# Tuning an antibody Fv against a Kurthia deaminase family protein

The starting design is an antibody Fv that sits across helices, strands and loops of its target, a cytidine and deoxycytidylate deaminase zinc-binding region family protein from Kurthia.

Starting design: VH: QVQLQESGPGLVKPSETLSLTCTVSGFSNSLYEYHWVRQAPGKGLEWLGVILDNGIANYNTPFTSRLTISVDTSKNQFSLKLSSVTAADTAVYYCARGFEIVIDHWGQGTLVTVSS VL: EIVLTQSPDFQSVTPKEKVTITCRASQSVYKALHWYQQKPDQSPKLLIKHASTLHSGIPSRFSGSGSGTDFTLTINSLEAEDAATYYCQQWGSLPLTFGQGTKLEIK

Target: MEQDILFLRKAIELAKQAKQEKDEPFGALLVKDSVIVATGQNYVKRNQNPIAHAELEAIYTYCAQSGMTDLQDYTLYSSCEPCPMCISAAIWANVGRIVYSVPGKQVAEKIGSMFQLSSEDLTTHSANKPKLIGPLLQDEGIRVFE

Here is the predicted structure of the unmutated complex.
């Protein structure tokens, strides 16, 4: 829990960096054994790639570089509740824990939403069941949308 | 280009604490991890531990009772304290920086001799 | 912990020869295996990351291959400046471990 707060703040800092680069403010980290093994931020506009979401970028980059395909011992930290695409990627990769700051409903109030499904909706209907932890630090996390 | 520089006493008496500081040319707000690695004379490389700029650390198992790594971002420094040293702790000590599990920058190293 | 065993421990080599160094992990590290060069009285220098990716600024005569437990560092057409000790290192699992080193000397 204490480490979760510290890593989640780093995901929020990545979201601020995405905003500074004129992308939507989303950031993510993949962590194992208290070490950051991959990072991601929203690159949709910068890379002209509509699926370049922070969580997907972190998972993809790590698996491509390391060759790892089962992330059971890993935690994904996200500045926002993952969208259905990103939660599905985490489920597919068997991510053990997912920790997020801003709930999806609050994100939708700020910038709209493509889906009306929560991360919990997806995890309760999946074979792989990541432990979903959130919201945490939501007052800090929501400020990136100001 | 990042630069790392080790500093501290080159001679430490047995049973005392070895204390080293690594000065980094700039702590980014950040995603980097900072390592200590040592090399006994004529021997290979031995990883001691890692720390993030938020203070989260991980230590190699033999050192968990004797080793503390700490960080001071206001000074762009991270530090090593190794207690209860013996002659077996004589080594060149390197600080290093990694990113996403790849160590890509090393300091010059500093020899620490443990002797009476 | 994951033990990395390099072969050979030592090799005397002639310039322009092809040199092969192996590293075997006690359990799979997937592609999380890196190679370092250390010249006498110098700090280690990253050569190859993630088993096969050449680090920026490293000459193309160096290459790496392998995944899982068996890895190879290759120097195509050795140069005199390549006399050094070479280490493999894994971060597939903590603690980080290094191989015992392979020392290359010029004949």
């Amino acid at each position: 829990m204490e480490q979760d707060i510290l890593f989640l703040r780093k995901a929020i800092e990545l979201a601020k960096q995405a905003k500074q680069e004129k992308d939507e403010p989303f950031g993510a980290l993949l962590v194992k054994d208290s070490v950051i093994v991959a990072t991601g931020q929203n690159y949709v506009k910068r890379n002209q790639n509509p699926i370049a979401h922070a969580e997907l970028e972190a998972i993809y980059t790590y698996c491509a570089q390391s060759g790892m395909t089962d992330l059971q011992d890993y935690t994904l930290y996200s500045s926002c509740e993952p969208c259905p695409m990103c939660i599905s990627a985490a489920i597919w990769a068997n991510v053990g824990r997912i920790v997020y700051s801003v709930p999806g409903k609050q994100v939708a109030e700020k910038i709209g939403s493509m889906f009306q499904l929560s991360s919990e909706d997806l995890t309760t209907h999946s074979a792989n069941k990541p432990k979903l932890i959130g919201p945490l630090l939501q007052d800090e996390g929501i400020r990136v949308f100001e | 280009q990042v630069q790392l520089q080790e500093s501290g006493p080159g001679l430490v008496k047995p049973s005392e604490t070895l204390s080293l500081t690594c000065t980094v040319s700039g702590f980014s707000n950040s995603l980097y991890e900072y390592h200590w690695v040592r090399q006994a004379p004529g021997k290979g490389l031995e990883w001691l531990g890692v720390i993030l700029d938020n203070g989260i650390a991980n230590y190699n198992t033999p050192f968990t009772s004797r080793l503390t790594i700490s960080v001071d971002t206001s000074k762009n420094q991270f530090s090593l304290k190794l207690s209860s040293v013996t002659a077996a702790d004589t080594a060149v000590y390197y600080c290093a920086r990694g990113f996403e599990i790849v160590i890509d920058h090393w300091g010059q190293g500093t020899l620490v001799t443990v002797s009476s | 912990e994951i033990v990395l065993t390099q072969s050979p421990d030592f090799q005397s080599v002639t310039p322009k020869e092809k040199v092969t160094i192996t590293c075997r992990a006690s359990q799979s590290v997937y592609k999380a295996l890196h190679w370092y060069q250390q010249k006498p009285d110098q700090s280690p220098k990253l050569l190859i990351k993630h088993a096969s990716t050449l680090h920026s600024g490293i000459p193309s005569r160096f290459s790496g291959s392998g995944s899982g437990t068996d890895f190879t560092l290759t120097i195509n057409s050795l140069e005199a400046e390549d006399a050094a000790t070479y280490y493999c290192q894994q971060w597939g699992s903590l603690p980080l471990t290094f191989g015992q080193g392979t020392k290359l000397e010029i004949k």

Numbering runs sequentially along each chain. VH covers the target's first helix, including Phe7 and Lys10, and the strand around Val37. VL lies against a helix end and loop, from target Ala64 to Met68. Both chains reach target Asp33.

All structures and binding outcomes here come from calculation, not experiment. Each candidate is built on the parent sequence, the best design so far, and compared with it.

## 1. VH N58R

VH Asn58 hydrogen-bonds to the backbone of target Asp33. What does arginine do here?

Prediction: Computed binding is about the same, and the parent sequence stays.

Arginine keeps the bond, packs against target Asp33 and Ser34, and forms a salt bridge with Asp33. VL Gly92 gains a backbone hydrogen bond to target Lys32. The cost of desolvating the charges may offset these gains.

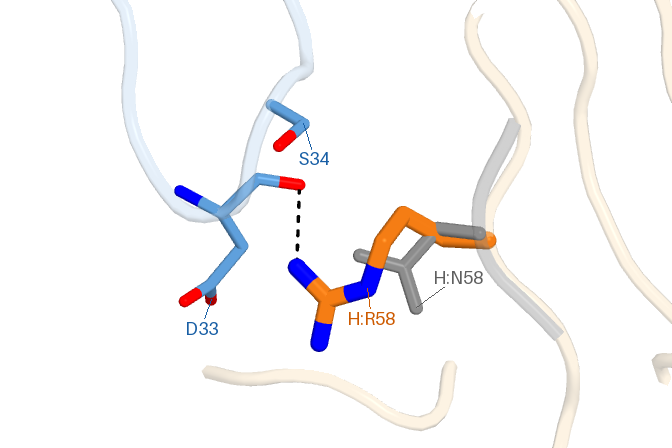
VH N58R, with the old side chain gray, the new one orange, and target Asp33 and Ser34 blue. Throughout, dashed lines are the polar contacts of just the one model drawn; some don't hold up in repeat predictions, and the text doesn't count them.

## 2. VH N29S

VH Asn29, in CDR-H1, makes no lasting target contact. Does serine make a difference?

Prediction: The calculation has no real preference, so asparagine remains.

Serine does not engage the target either, which probably explains the tie.

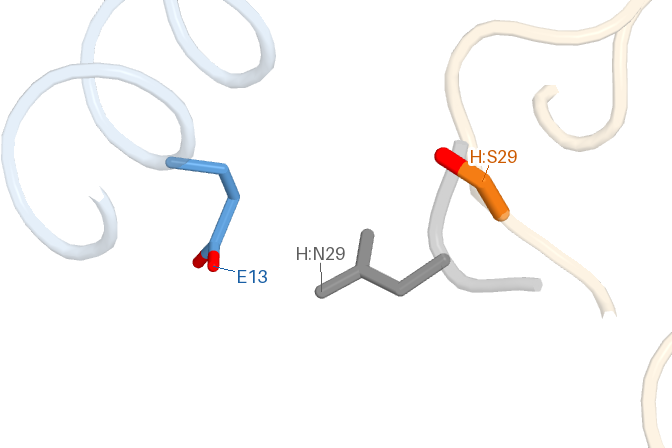
VH N29S, shown with target Glu13.

## 3. VH E100Q

VH Glu100, in CDR-H3, rests on target Val37 and Ala38 and hydrogen-bonds to the backbone and side chain of Thr39. What if it becomes neutral glutamine?

Prediction: Computed binding holds level, and the substitution is not adopted.

Glutamine keeps the packing but loses both bonds, while VL Gly92 gains one to target Lys32. The Thr39 bonds may contribute little overall.

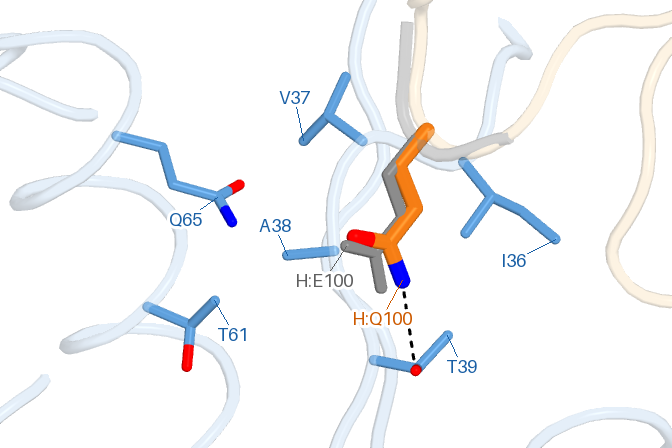
VH E100Q beside target Val37, Ala38 and Thr39.

## 4. VH N58Y

How does tyrosine compare with VH Asn58, the CDR-H2 residue bonded to the backbone of target Asp33?

Prediction: This candidate is a much poorer predicted binder and is dropped.

The complex cannot be modelled reliably, so its contacts are unknown. Since long, flexible arginine is tolerated, the rigid ring may be what fits this target loop badly.

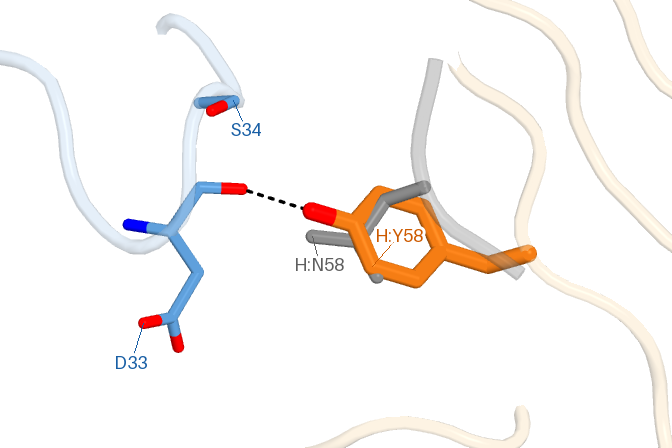
VH N58Y with target Asp33 and Ser34.

## 5. VL K31T

VL Lys31, in CDR-L1, hydrogen-bonds to the backbone of target Ala64, pairs backbones with Ser66, and lies against Ser66 and Gly67. What follows from substituting threonine?

Prediction: Computed binding goes down sharply, so lysine stays.

Threonine bonds to the target backbone at Gln65 and Ser66 but loses the Ala64 bond and the packing. Lysine's reach and positive charge probably suit the exposed carbonyls at this helix end.

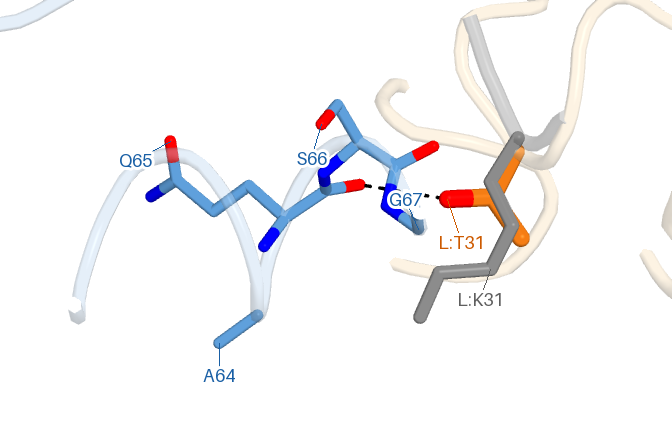
VL K31T beside target Ala64 through Gly67.

## 6. VL Y30K

Next door, VL Tyr30 leans on the target loop at Gly67 and Met68. How does lysine fare?

Prediction: Lysine is favored by the calculation and enters the parent sequence.

It touches the same residues, while new packing appears elsewhere: VH Ile56 on target Ser34, VL Lys31 on target Gln65, and VL Trp91 on target Ser66. Removing the ring may let the Fv settle more closely.

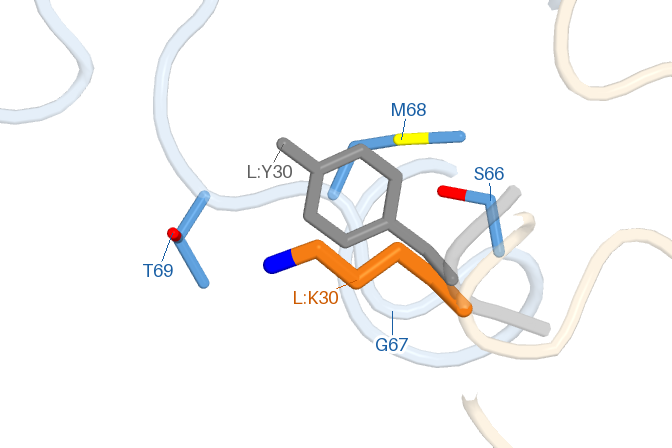
VL Y30K with target Ser66 through Thr69.

## 7. VH S30D

VH Ser30 hydrogen-bonds through its backbone to target Lys10. Does an acidic side chain matter here?

Prediction: Computed binding is essentially unchanged, and serine is retained.

Aspartate makes the same backbone bond without forming a salt bridge, so its charge seems to go unused. VL Lys31 trades packing on target Gln65 for Gly67.

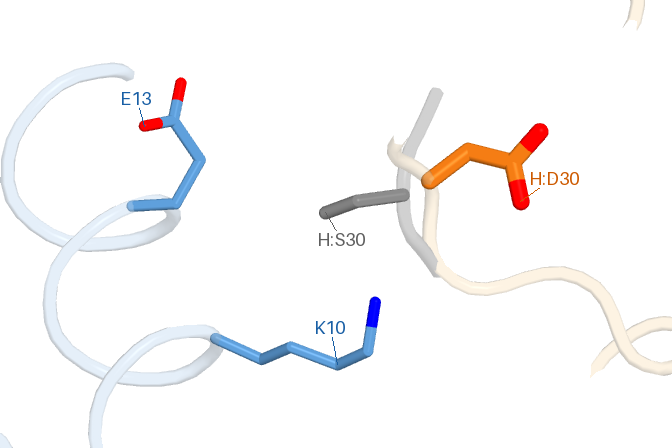
VH S30D near target Lys10 and Glu13.

## 8. VH S30H, L52V and F99H with VL H50T

VH Ser30 bonds to target Lys10, VH Leu52 contacts target Phe7 and Ile36, and VH Phe99 grazes target Thr39. VL His50 rests on target Gln65. What happens when all four change?

Prediction: The combination is a poorer predicted binder and is set aside.

VH Val52 and VL Thr50 keep their partners, but neither new histidine holds a contact. VH Leu31 loses target Thr39 and VH Ile56 loses target Ser34, although the VH Asn29 backbone gains a bond to target Gln17. Looser VH packing may be responsible, but no single substitution can be blamed.

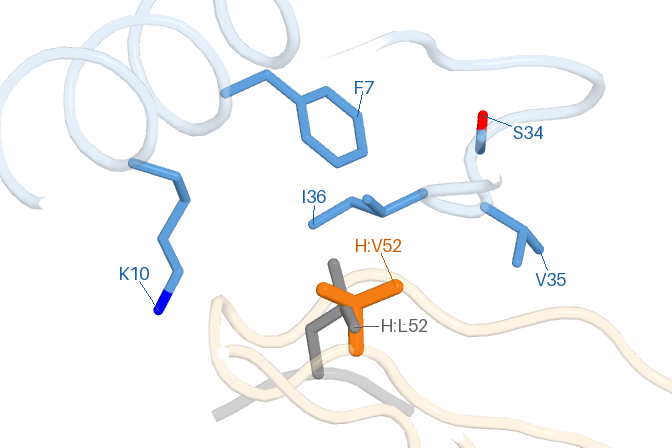
VH L52V with target Phe7, Lys10 and Ile36.

## 9. VL W91Y

VL Trp91, in CDR-L3, now lies against target Tyr62 and Ser66. What does a smaller aromatic do?

Prediction: Computed binding goes up, and tyrosine is carried forward.

Tyrosine keeps only the Ser66 contact, and VH Ile101 loses target Val37. However, VL Ala32 gains a backbone-to-backbone hydrogen bond with target Ser66, and VL His50 bonds to target Gln65. The smaller ring may give neighboring loops better access to the helix end.

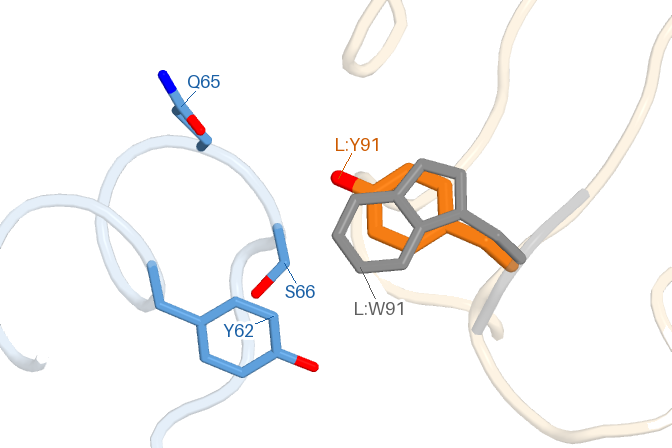
VL W91Y beside target Tyr62, Gln65 and Ser66.

## 10. VH N54V, N58R and I101L with VL S93D

VH Asn54 only brushes target Leu6 and Lys10, VH Asn58 bonds to target Asp33, and VH Ile101 contacts target Val35. VL Ser93 has no stable partner. How do these substitutions act together?

Prediction: The candidate is a better predicted binder and becomes the parent sequence.

VH Val54 packs against target Leu6 and Lys10, VH Arg58 adds its salt bridge and loop packing, and VH Leu101 keeps target Val35. VL Asp93 forms a salt bridge with target Lys32, despite lying near the like-charged Asp33. VL Gly92 also bonds to that lysine, while VH Leu52 loses target Ile36.

Added helix packing and charge pairing plausibly help, but the credit cannot be divided. On its own, N58R only ties with the starting design.

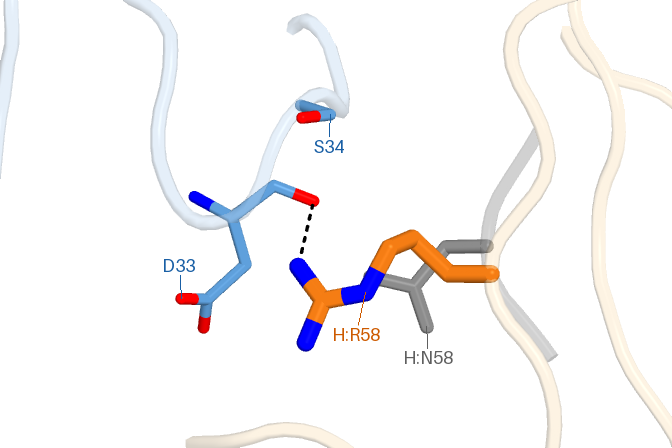
VH N58R beside target Asp33 and Ser34.

## 11. VH E100Q

VH Glu100 still contacts target Val37, Ala38 and Thr39. How does glutamine behave in this parent sequence?

Prediction: The two are comparable predicted binders, so glutamate stays.

Again the strand packing survives and the Thr39 bonds vanish, suggesting they are dispensable. VH Leu31 also loses target Leu14, and VL loses packing and a hydrogen bond at target Gln65. The contacts do not explain why this costs so little.

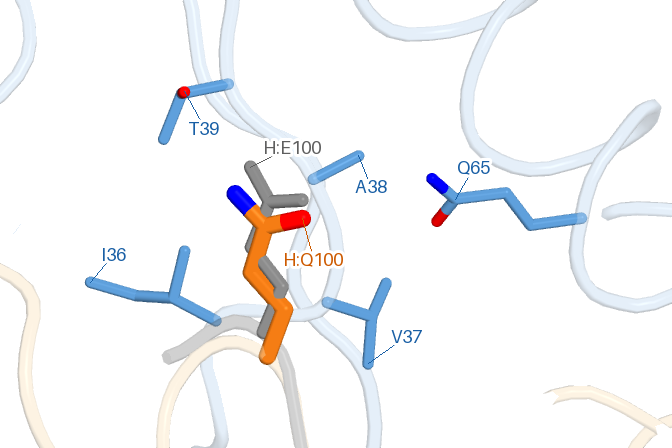
VH E100Q with target Ile36 through Thr39 and Gln65.

## 12. VL K30N

VL Lys30 sits on target Gly67 and Met68. What is the effect of shorter, uncharged asparagine?

Prediction: Computed binding hardly moves, and lysine remains.

Asparagine keeps both contacts and hydrogen-bonds to the Gly67 backbone. The earlier gain at this position therefore seems to owe more to removing tyrosine than to adding charge.

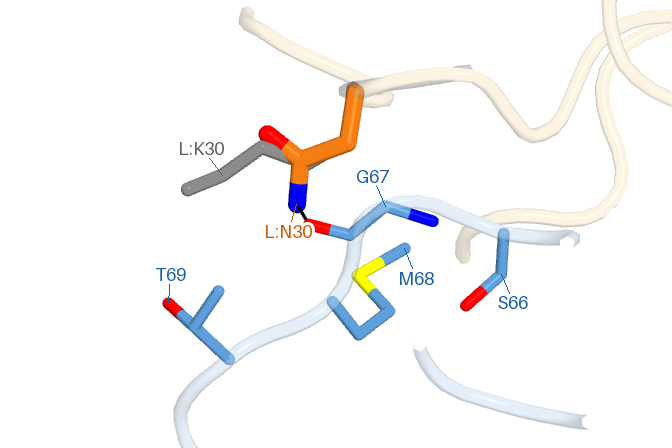
VL K30N near target Gly67 and Met68.

## 13. VH I56S and E100M with VL K30F and G92Y

VH Ile56 covers target Gln3, Leu6 and Phe7, and VH Glu100 spans target Val37 to Thr39. VL Lys30 touches target Gly67 and Met68, and the VL Gly92 backbone bonds to target Lys32. What comes of replacing them together?

Prediction: The set is strongly disfavored by the calculation and is discarded.

VH Ser56 scarcely reaches the target, and VH Met100 keeps its packing without the Thr39 bonds. VL Phe30 and Tyr92 preserve their contacts, the latter adding target Met68. VH Leu31, VH Val54 and VL Lys31 each lose some packing. Uncovering the hydrophobic helix face is a plausible cause, though I56S is never tested alone.

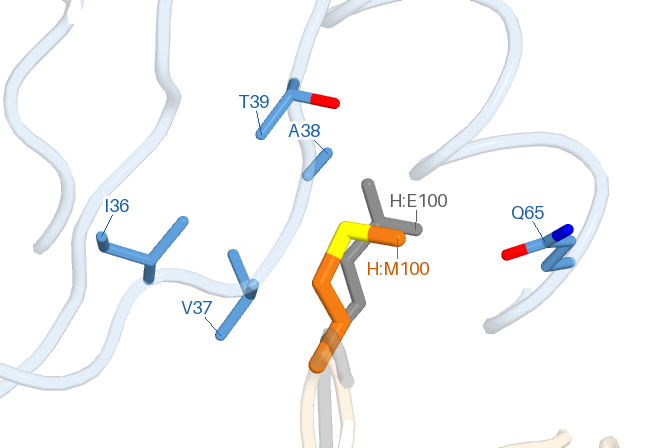
VH E100M beside target Val37, Ala38 and Thr39.

## 14. VH V54D

VH Val54 presses against target Leu6 and Lys10. How does aspartate compare?

Prediction: Computed binding is much the same, and valine is kept.

Aspartate retains the Leu6 contact and swaps packing on Lys10 for a salt bridge, apparently an even trade.

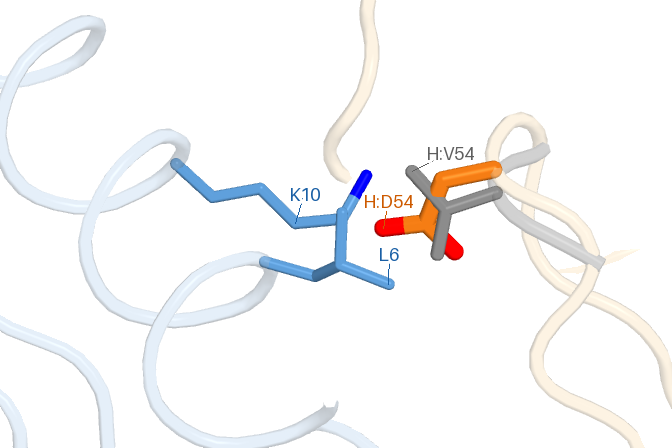
VH V54D with target Leu6 and Lys10.

## The resulting design

Candidate 10 is the best overall, a far better predicted binder than the starting design, with a confidently modelled interface. It carries VH N54V, N58R and I101L, and VL Y30K, W91Y and S93D.

Final design: VH: QVQLQESGPGLVKPSETLSLTCTVSGFSNSLYEYHWVRQAPGKGLEWLGVILDVGIARYNTPFTSRLTISVDTSKNQFSLKLSSVTAADTAVYYCARGFELVIDHWGQGTLVTVSS VL: EIVLTQSPDFQSVTPKEKVTITCRASQSVKKALHWYQQKPDQSPKLLIKHASTLHSGIPSRFSGSGSGTDFTLTINSLEAEDAATYYCQQYGDLPLTFGQGTKLEIK

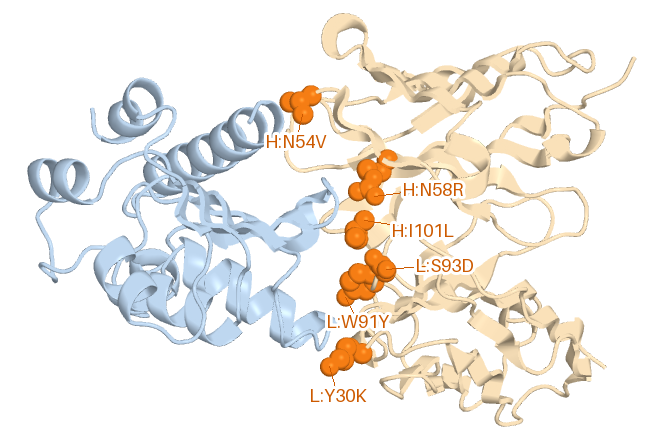
The final complex, with the target pale blue, the binder pale orange, and side chains that differ from the start as orange spheres.

## What this target wants

At the target's Ala64 to Met68 stretch, the predictions favor lysine at VL 31, tyrosine over tryptophan at VL 91, and lysine or asparagine over tyrosine at VL 30.

On the target's first helix, the favored design uses hydrophobic VH Leu31, Leu52 and Ile56, with VH Asp53 pairing with target Lys10. VH 54 accepts valine or aspartate. Along the strand, VH Leu101 supplies packing, as does either glutamate or glutamine at VH 100. VH Arg58 and VL Asp93, favored as part of a group, complement target Asp33 and Lys32.

The predictions argue against tyrosine at VH 58 and threonine at VL 31. They also suggest caution about shrinking VH Leu52 or Ile56, although that evidence comes only from combined substitutions.